# Fitting a minibinder to a bacterial metal-binding protein

How can a small helical protein cover exposed hydrocarbon without stranding the charges beside it? That is the problem posed by this site on a metal-binding protein from Pseudomonadota, where leucine, valine and isoleucine side chains lie among acidic and basic residues. All structures and outcomes here come from computational prediction rather than measurement.

Target sequence: MRRFRVFLYWLGLWSMVSGVNAADVETLPSVKVYVPKVCLACIEWAQYLRQNGFTVTLDDTQDMVAIKRRYGITADLEARHTAVVGGYFVEGHVPAEDIKLMLLEKPKALGLAVPGAPRGAPGLDAMIGTGCETGCTILEGSGVSNRVRRELYNTVLVSRKGKTSVFARH

Starting binder: QSQGSNVNIDDYDLSHLSDSERAAVKEQIAHMSNVVAKQLLTFLEENRDDKKLVQEGLEEGKGYYKMKMEQKAAQ

The two are predicted to dock like this:
Amino acid sequence: MRRFRVFLYWLGLWSMVSGVNAADVETLPSVKVYVPKVCLACIEWAQYLRQNGFTVTLDDTQDMVAIKRRYGITADLEARHTAVVGGYFVEGHVPAEDIKLMLLEKPKALGLAVPGAPRGAPGLDAMIGTGCETGCTILEGSGVSNRVRRELYNTVLVSRKGKTSVFARH
Amino acid sequence: QSQGSNVNIDDYDLSHLSDSERAAVKEQIAHMSNVVAKQLLTFLEENRDDKKLVQEGLEEGKGYYKMKMEQKAAQ
């Protein structure tokens, strides 16, 4: 069911930013993922996005160097795959929750990045049922750990001038 | 899901691979989801006439397997 609540008394907001309507809550934009000819972790990430409510198409026909250049993705931000969603780039193994938050907030930015391939990011995690999704803890100084090994990583927001800031910590 | 695919490698025509390459791929797909395993097997089958692409697929399978086995060993 569509929601037309409170947005009406925000008439004259500076943008009506395309896509801030209630429809954004109910439907996600399609995701296009540019991938190398073969990248299994990229496919796993794409499937993870589908499981999180995105419609995803893959394109393995493009020169990935040209794709990075087209979207202004600098070497320090690079991962293997590049996604485009809602007018933003999404570089690498970005959590679905971060993408959804970006699409809701509509920041004045180029996109999000998780540089490289940090262990435990979506599509790079080890285990079902015993993964670090819930109940996992890293305890400082403890000899007891009930979690799989994972890296701490950030999702960064990339400004229109190419500067980065922390969007979410993981 | 870490239990791997139930995809049957014999459903794919991989006769262009050596016996050792097929054996390695068979071991690797046991540690993949069905979606990932099918993507690898389809890629190797469809690109049989392009040695560079076949080699890239074999290296990708090995790299994925190494990552999964390293993560399992860390548990």

The 75-residue binder meets the site mainly through its second and third helices. Each design makes replacements in the reference, the best binder so far, and is compared with it.

## 1. E60Q

E60Q causes a large predicted loss. In helix 3, E60 forms a salt bridge with target R80 and a hydrogen bond to the backbone of target L40. Glutamine keeps the hydrogen bond, but the bridge and a contact with target C39 disappear as the binder shifts. Because the two side chains are similar in size, the missing charge is the likely cause.

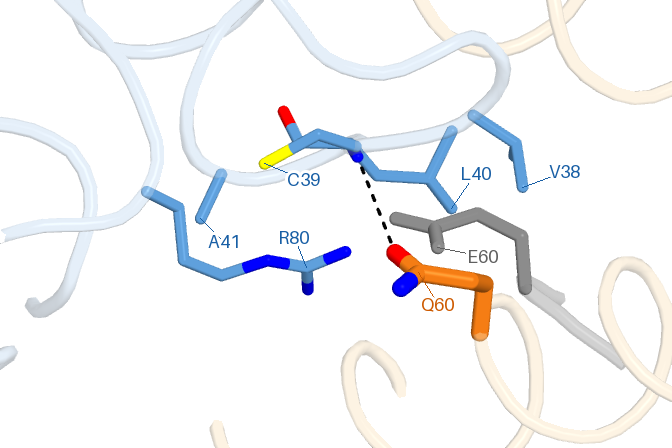
E60Q beside target V38, C39, L40 and R80, with the old side chain gray, the new one orange and target residues blue. Only one of the repeated predictions is pictured each time, with dashes for its possible hydrogen bonds; only those that persist from model to model count as bonds in the text.

## 2. Y64K

Predicted affinity decreases with Y64K. The helix 3 tyrosine rests against target L40 and hydrogen-bonds to target E44. Lysine still reaches that leucine and forms salt bridges with target E44 and D125, but the binder moves, and its M67 and Q71 lose their hold on target L124. The new charge pairs apparently cannot make up for the ring.

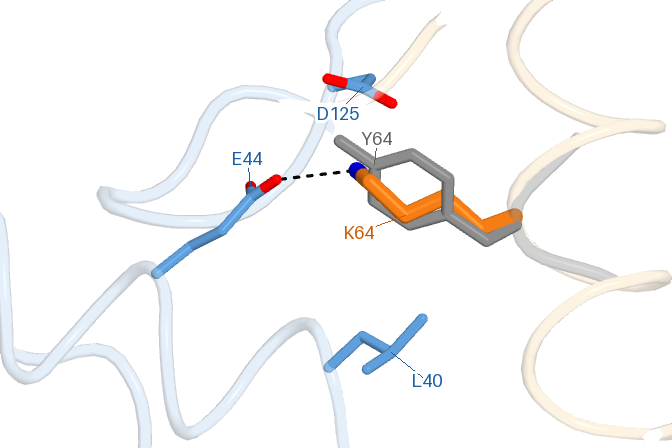
Y64K near target L40, E44 and D125, with the old binder overlaid on the new pose.

## 3. F43R and K72Y

F43R with K72Y scores far below the reference. In helix 2, F43 lies against target K37 and V38. Arginine keeps the V38 contact, bonds to the K37 backbone and pairs with target D60, but the binder repositions and its Q71 loses its backbone hydrogen bonds to the target. Position 72 stays off the interface, which casts suspicion on the arginine without isolating it.

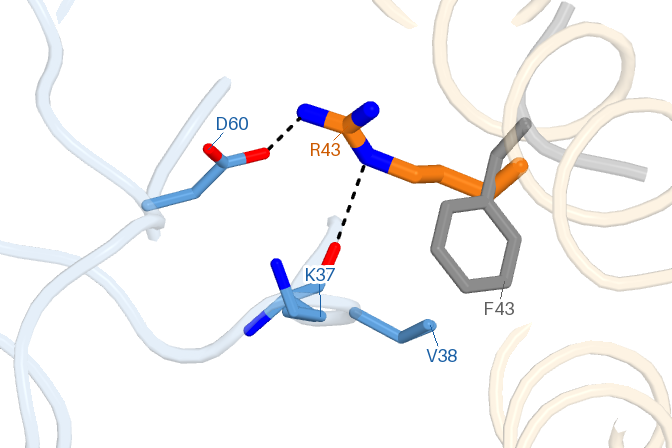
F43R with target K37, V38 and D60.

## 4. S2G and L53E

For S2G with L53E, the predicted effect is negative. S2, in the N-terminal loop, grazes target I128, while L53 in helix 3 brushes target K37. Neither new residue keeps a lasting contact, and the binder settles differently. Although glutamate could in principle pair with that lysine, no bridge appears.

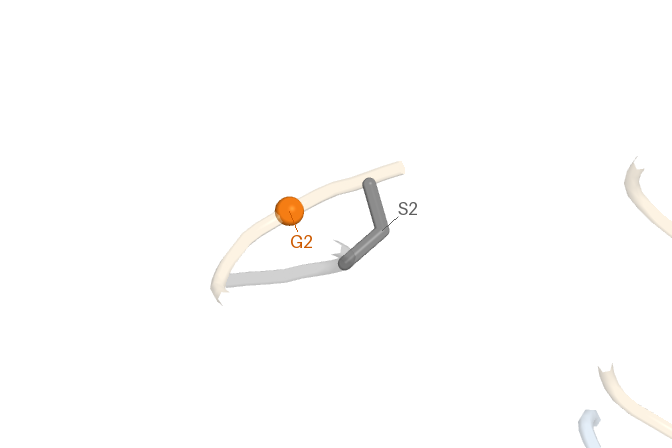
S2G, with the old binder overlaid on the new pose and no target residue near enough to draw.

## 5. M32F

M32F brings a predicted gain and becomes the reference. Both side chains reach target L40 from the loop before helix 2, but a rigid ring may cover the leucine better than flexible methionine. Nearby, binder S33 takes over from Y64 as hydrogen-bond partner to target E44, and Y64 gains contact with target A41.

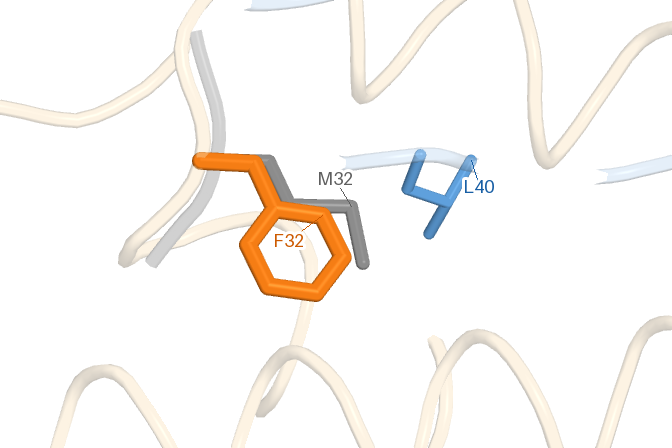
M32F next to target L40.

## 6. S2G

S2G alone leaves predicted affinity essentially unchanged, and the reference stays. Neither serine nor glycine engages the target here. This points to L53E as the source of the loss in design 4, although the reference has changed since then.

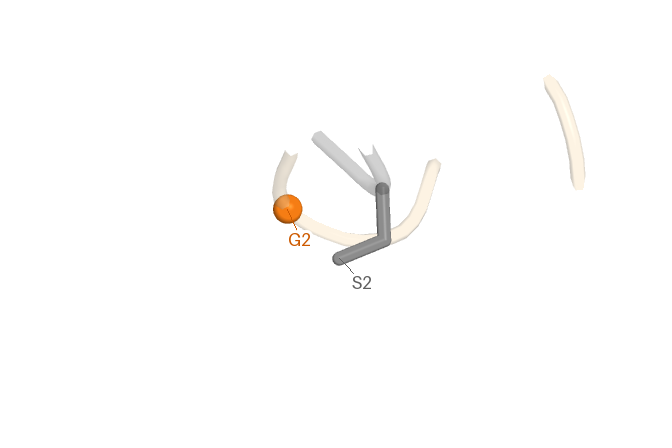
S2G, with no target residue close enough to show.

## 7. Q1L

Q1L scores level with the reference. The binder's first residue has no persistent target contact in either form, and added hydrocarbon presumably offers little without a surface to cover.

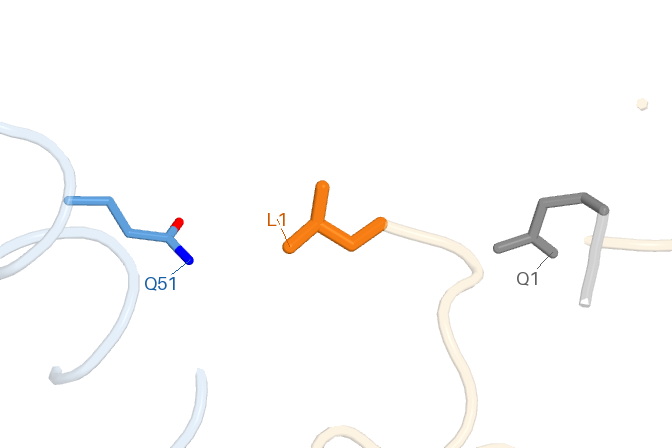
Q1L and target Q51, with the old binder overlaid on the new pose.

## 8. F43H and E60D

With F43H and E60D, predicted affinity increases, and both enter the reference. Histidine keeps a ring against target V38 while releasing target K37. The shorter aspartate makes less side-chain contact with target C39 and L40, yet preserves the hydrogen bond to that leucine's backbone and the bridge to target R80. Binder K68 also bonds to the backbone of target D125. Neither replacement can be credited separately.

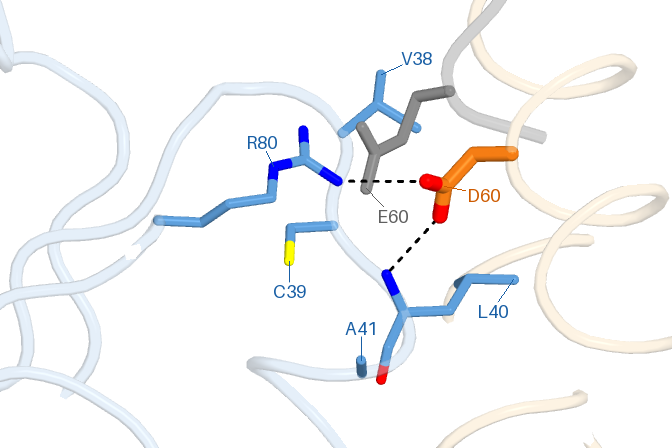
E60D among target V38, C39, L40, A41 and R80.

## 9. Y64F

The predicted effect of Y64F is neutral, so tyrosine stays. Phenylalanine maintains the contacts with target L40 and A41 and also touches target E44, which now pairs with binder K68. The hydroxyl appears dispensable, consistent with its having already lost its bond to E44 in design 5.

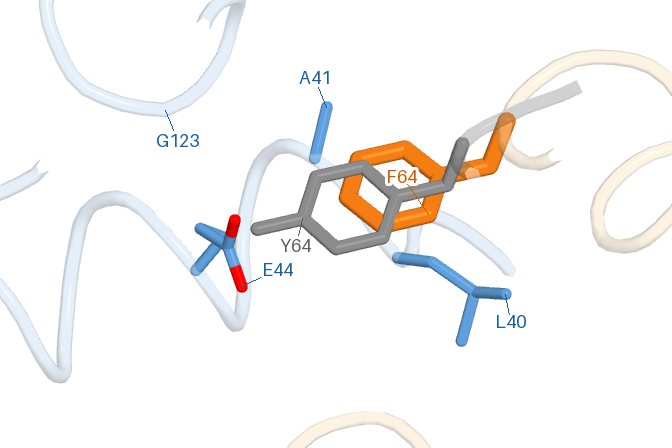
Y64F beside target L40, A41, E44 and G123.

## 10. Y64M

Y64M gives a predicted loss. Methionine touches target L40 and E44 but leaves A41. The binder shifts, breaking hydrogen bonds from its S33, K68 and Q71 to the target. Taken with the lysine and phenylalanine results, this suggests that a flat ring seats helix 3 better than a flexible chain.

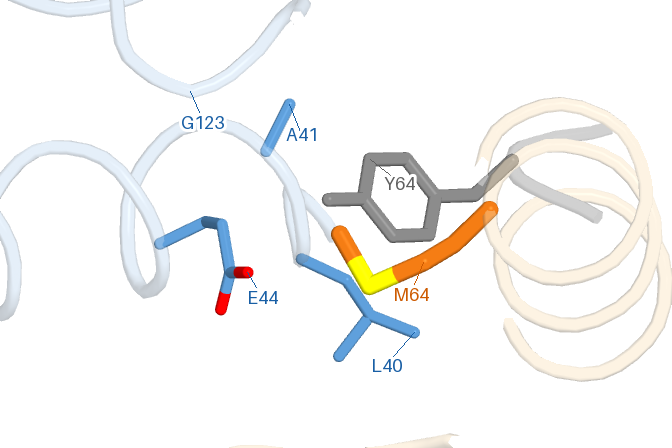
Y64M with target L40, A41, E44 and G123.

## 11. Y64I and M67I

Predicted affinity decreases sharply with Y64I and M67I. I64 still contacts target L40 and A41, but I67 only skims target L124, where methionine sat firmly. In the altered arrangement, binder D60 loses its bridge to target R80, and binder S33 its bond to target E44. Short, β-branched side chains may fit this face of helix 3 poorly, though either replacement could be responsible.

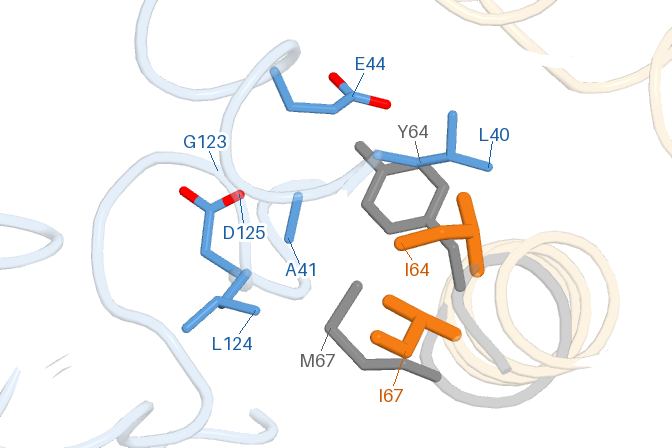
Y64I and M67I near target L40, A41, E44, L124 and D125.

## 12. S2G and Q71A

S2G with Q71A yields no clear predicted change and is not kept. Position 2 remains away from the target. Late in helix 3, Q71 hydrogen-bonds to the backbone of target L124 and A126, whereas alanine only brushes D125 and M127 as the binder moves. The contacts do not explain this tolerance, but it suggests that those bonds contribute little overall.

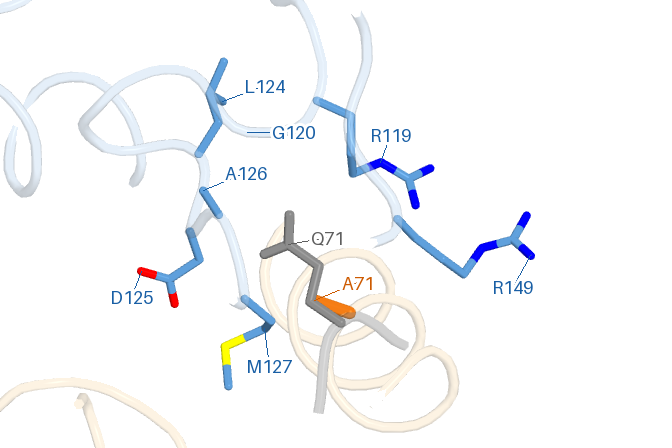
Q71A beside target R119, L124, D125, A126 and M127.

## 13. Q39F

Q39F scores above the reference and takes its place. In helix 2, glutamine lies against target L40 and I43. Phenylalanine retains both and extends to target V38. All are nonpolar, so a broad hydrocarbon ring probably suits them better than an amide, which is costly to bury without hydrogen-bond partners.

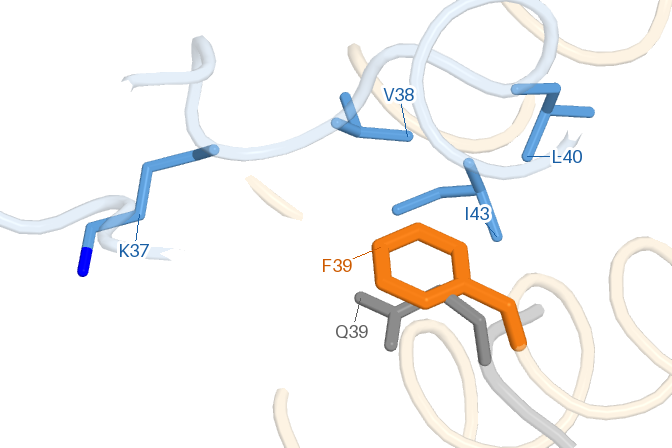
Q39F with target K37, V38, L40 and I43.

## 14. K68W

Predicted affinity holds steady with K68W, and lysine stays. This helix 3 position exchanges a hydrogen bond to the backbone of target D125 for contact with target A126, while binder Q71 loses touch with D125. The changes may offset each other, or matter little.

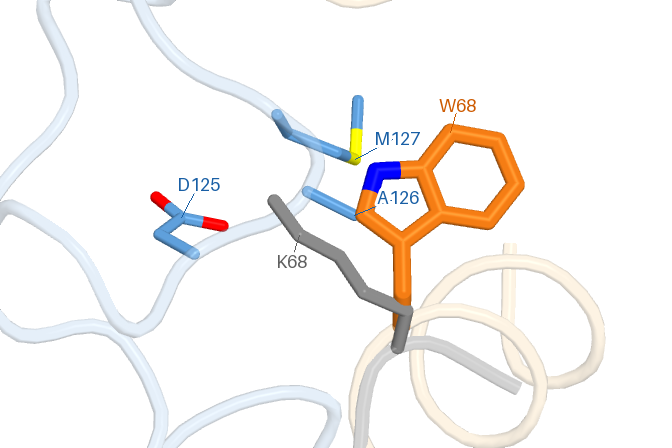
K68W next to target D125, A126 and M127.

## 15. D60K

For D60K, the predicted effect is negative. Lysine still touches target V38, but forfeits the hydrogen bond to the target L40 backbone and puts a positive charge near target R80, replacing attraction with likely repulsion. Like design 1, this argues for an acid at position 60.

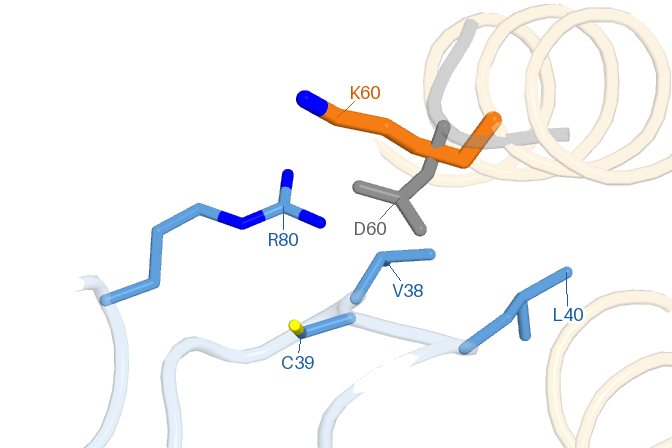
D60K beside target V38, C39, L40 and R80.

## 16. Q1F

Q1F produces neither a predicted gain nor a loss, leaving the reference in place. Unlike glutamine, the ring reaches target M127, and binder Y64 bonds to the backbone of target G123. Perhaps restraining a mobile terminus costs as much as these contacts return.

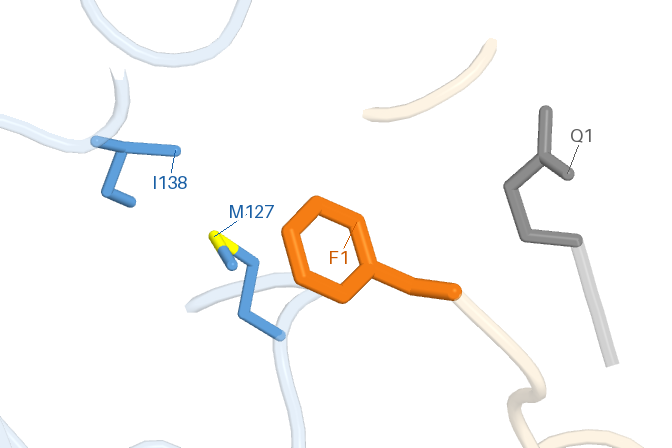
Q1F near target M127 and I138, with the old binder overlaid on the new pose.

## 17. V36F and Q75W

V36F with Q75W scores below the reference. In helix 2, F36 meets the same target residues as valine: L40, I43 and E44. At the C-terminus, tryptophan loses glutamine's glancing contacts with target A126, I128 and R147. The binder shifts, and its S33, V35 and L40 lose their target partners. Crowding at position 36 is plausible, but the replacements are not tested separately.

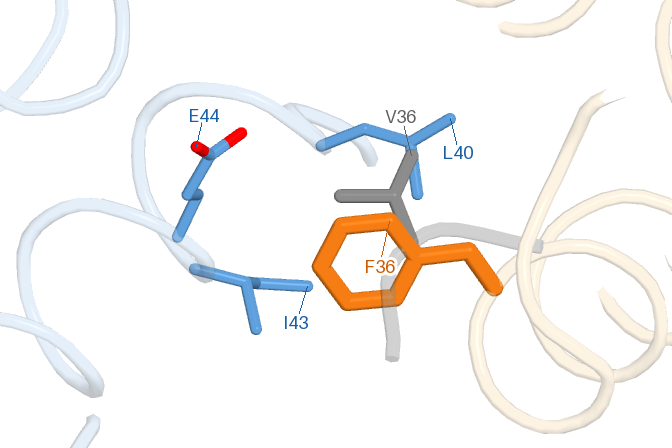
V36F against target L40, I43 and E44.

## What this target asks of a binder

The best binder is design 13, which carries M32F, Q39F, F43H and E60D. It shows a large predicted gain over the start, with a confidently modelled interface.

Final binder: QSQGSNVNIDDYDLSHLSDSERAAVKEQIAHFSNVVAKFLLTHLEENRDDKKLVQEGLEDGKGYYKMKMEQKAAQ

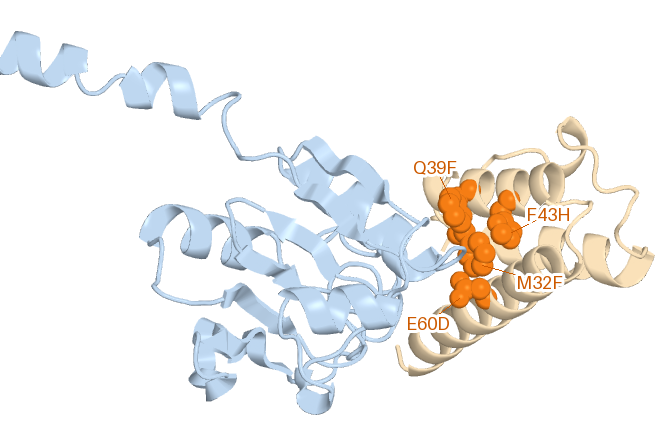
The final complex, with the target pale blue, the binder pale orange and side chains that differ from the start as orange spheres.

The predictions favor nonpolar cover for target V38, L40 and I43, supplied by phenylalanines at binder positions 32 and 39 alongside the binder's V36 and L40. They also favor an acid at binder position 60, facing target R80, and an aromatic ring at 64, either tyrosine or phenylalanine. Binder S33 offers a hydrogen bond to target E44. Histidine at 43 accompanies a predicted gain, while keeping V36, L53 and M67 is the cautious choice, although these positions change only in pairs.

The predictions disfavor glutamine or lysine at binder position 60, non-aromatic side chains at 64 and, less certainly, arginine at 43. The replacements tried at 1, 2, 68 and 71 make little difference. Extra salt bridges or bulk appear worthwhile only if the binder stays seated around target L40.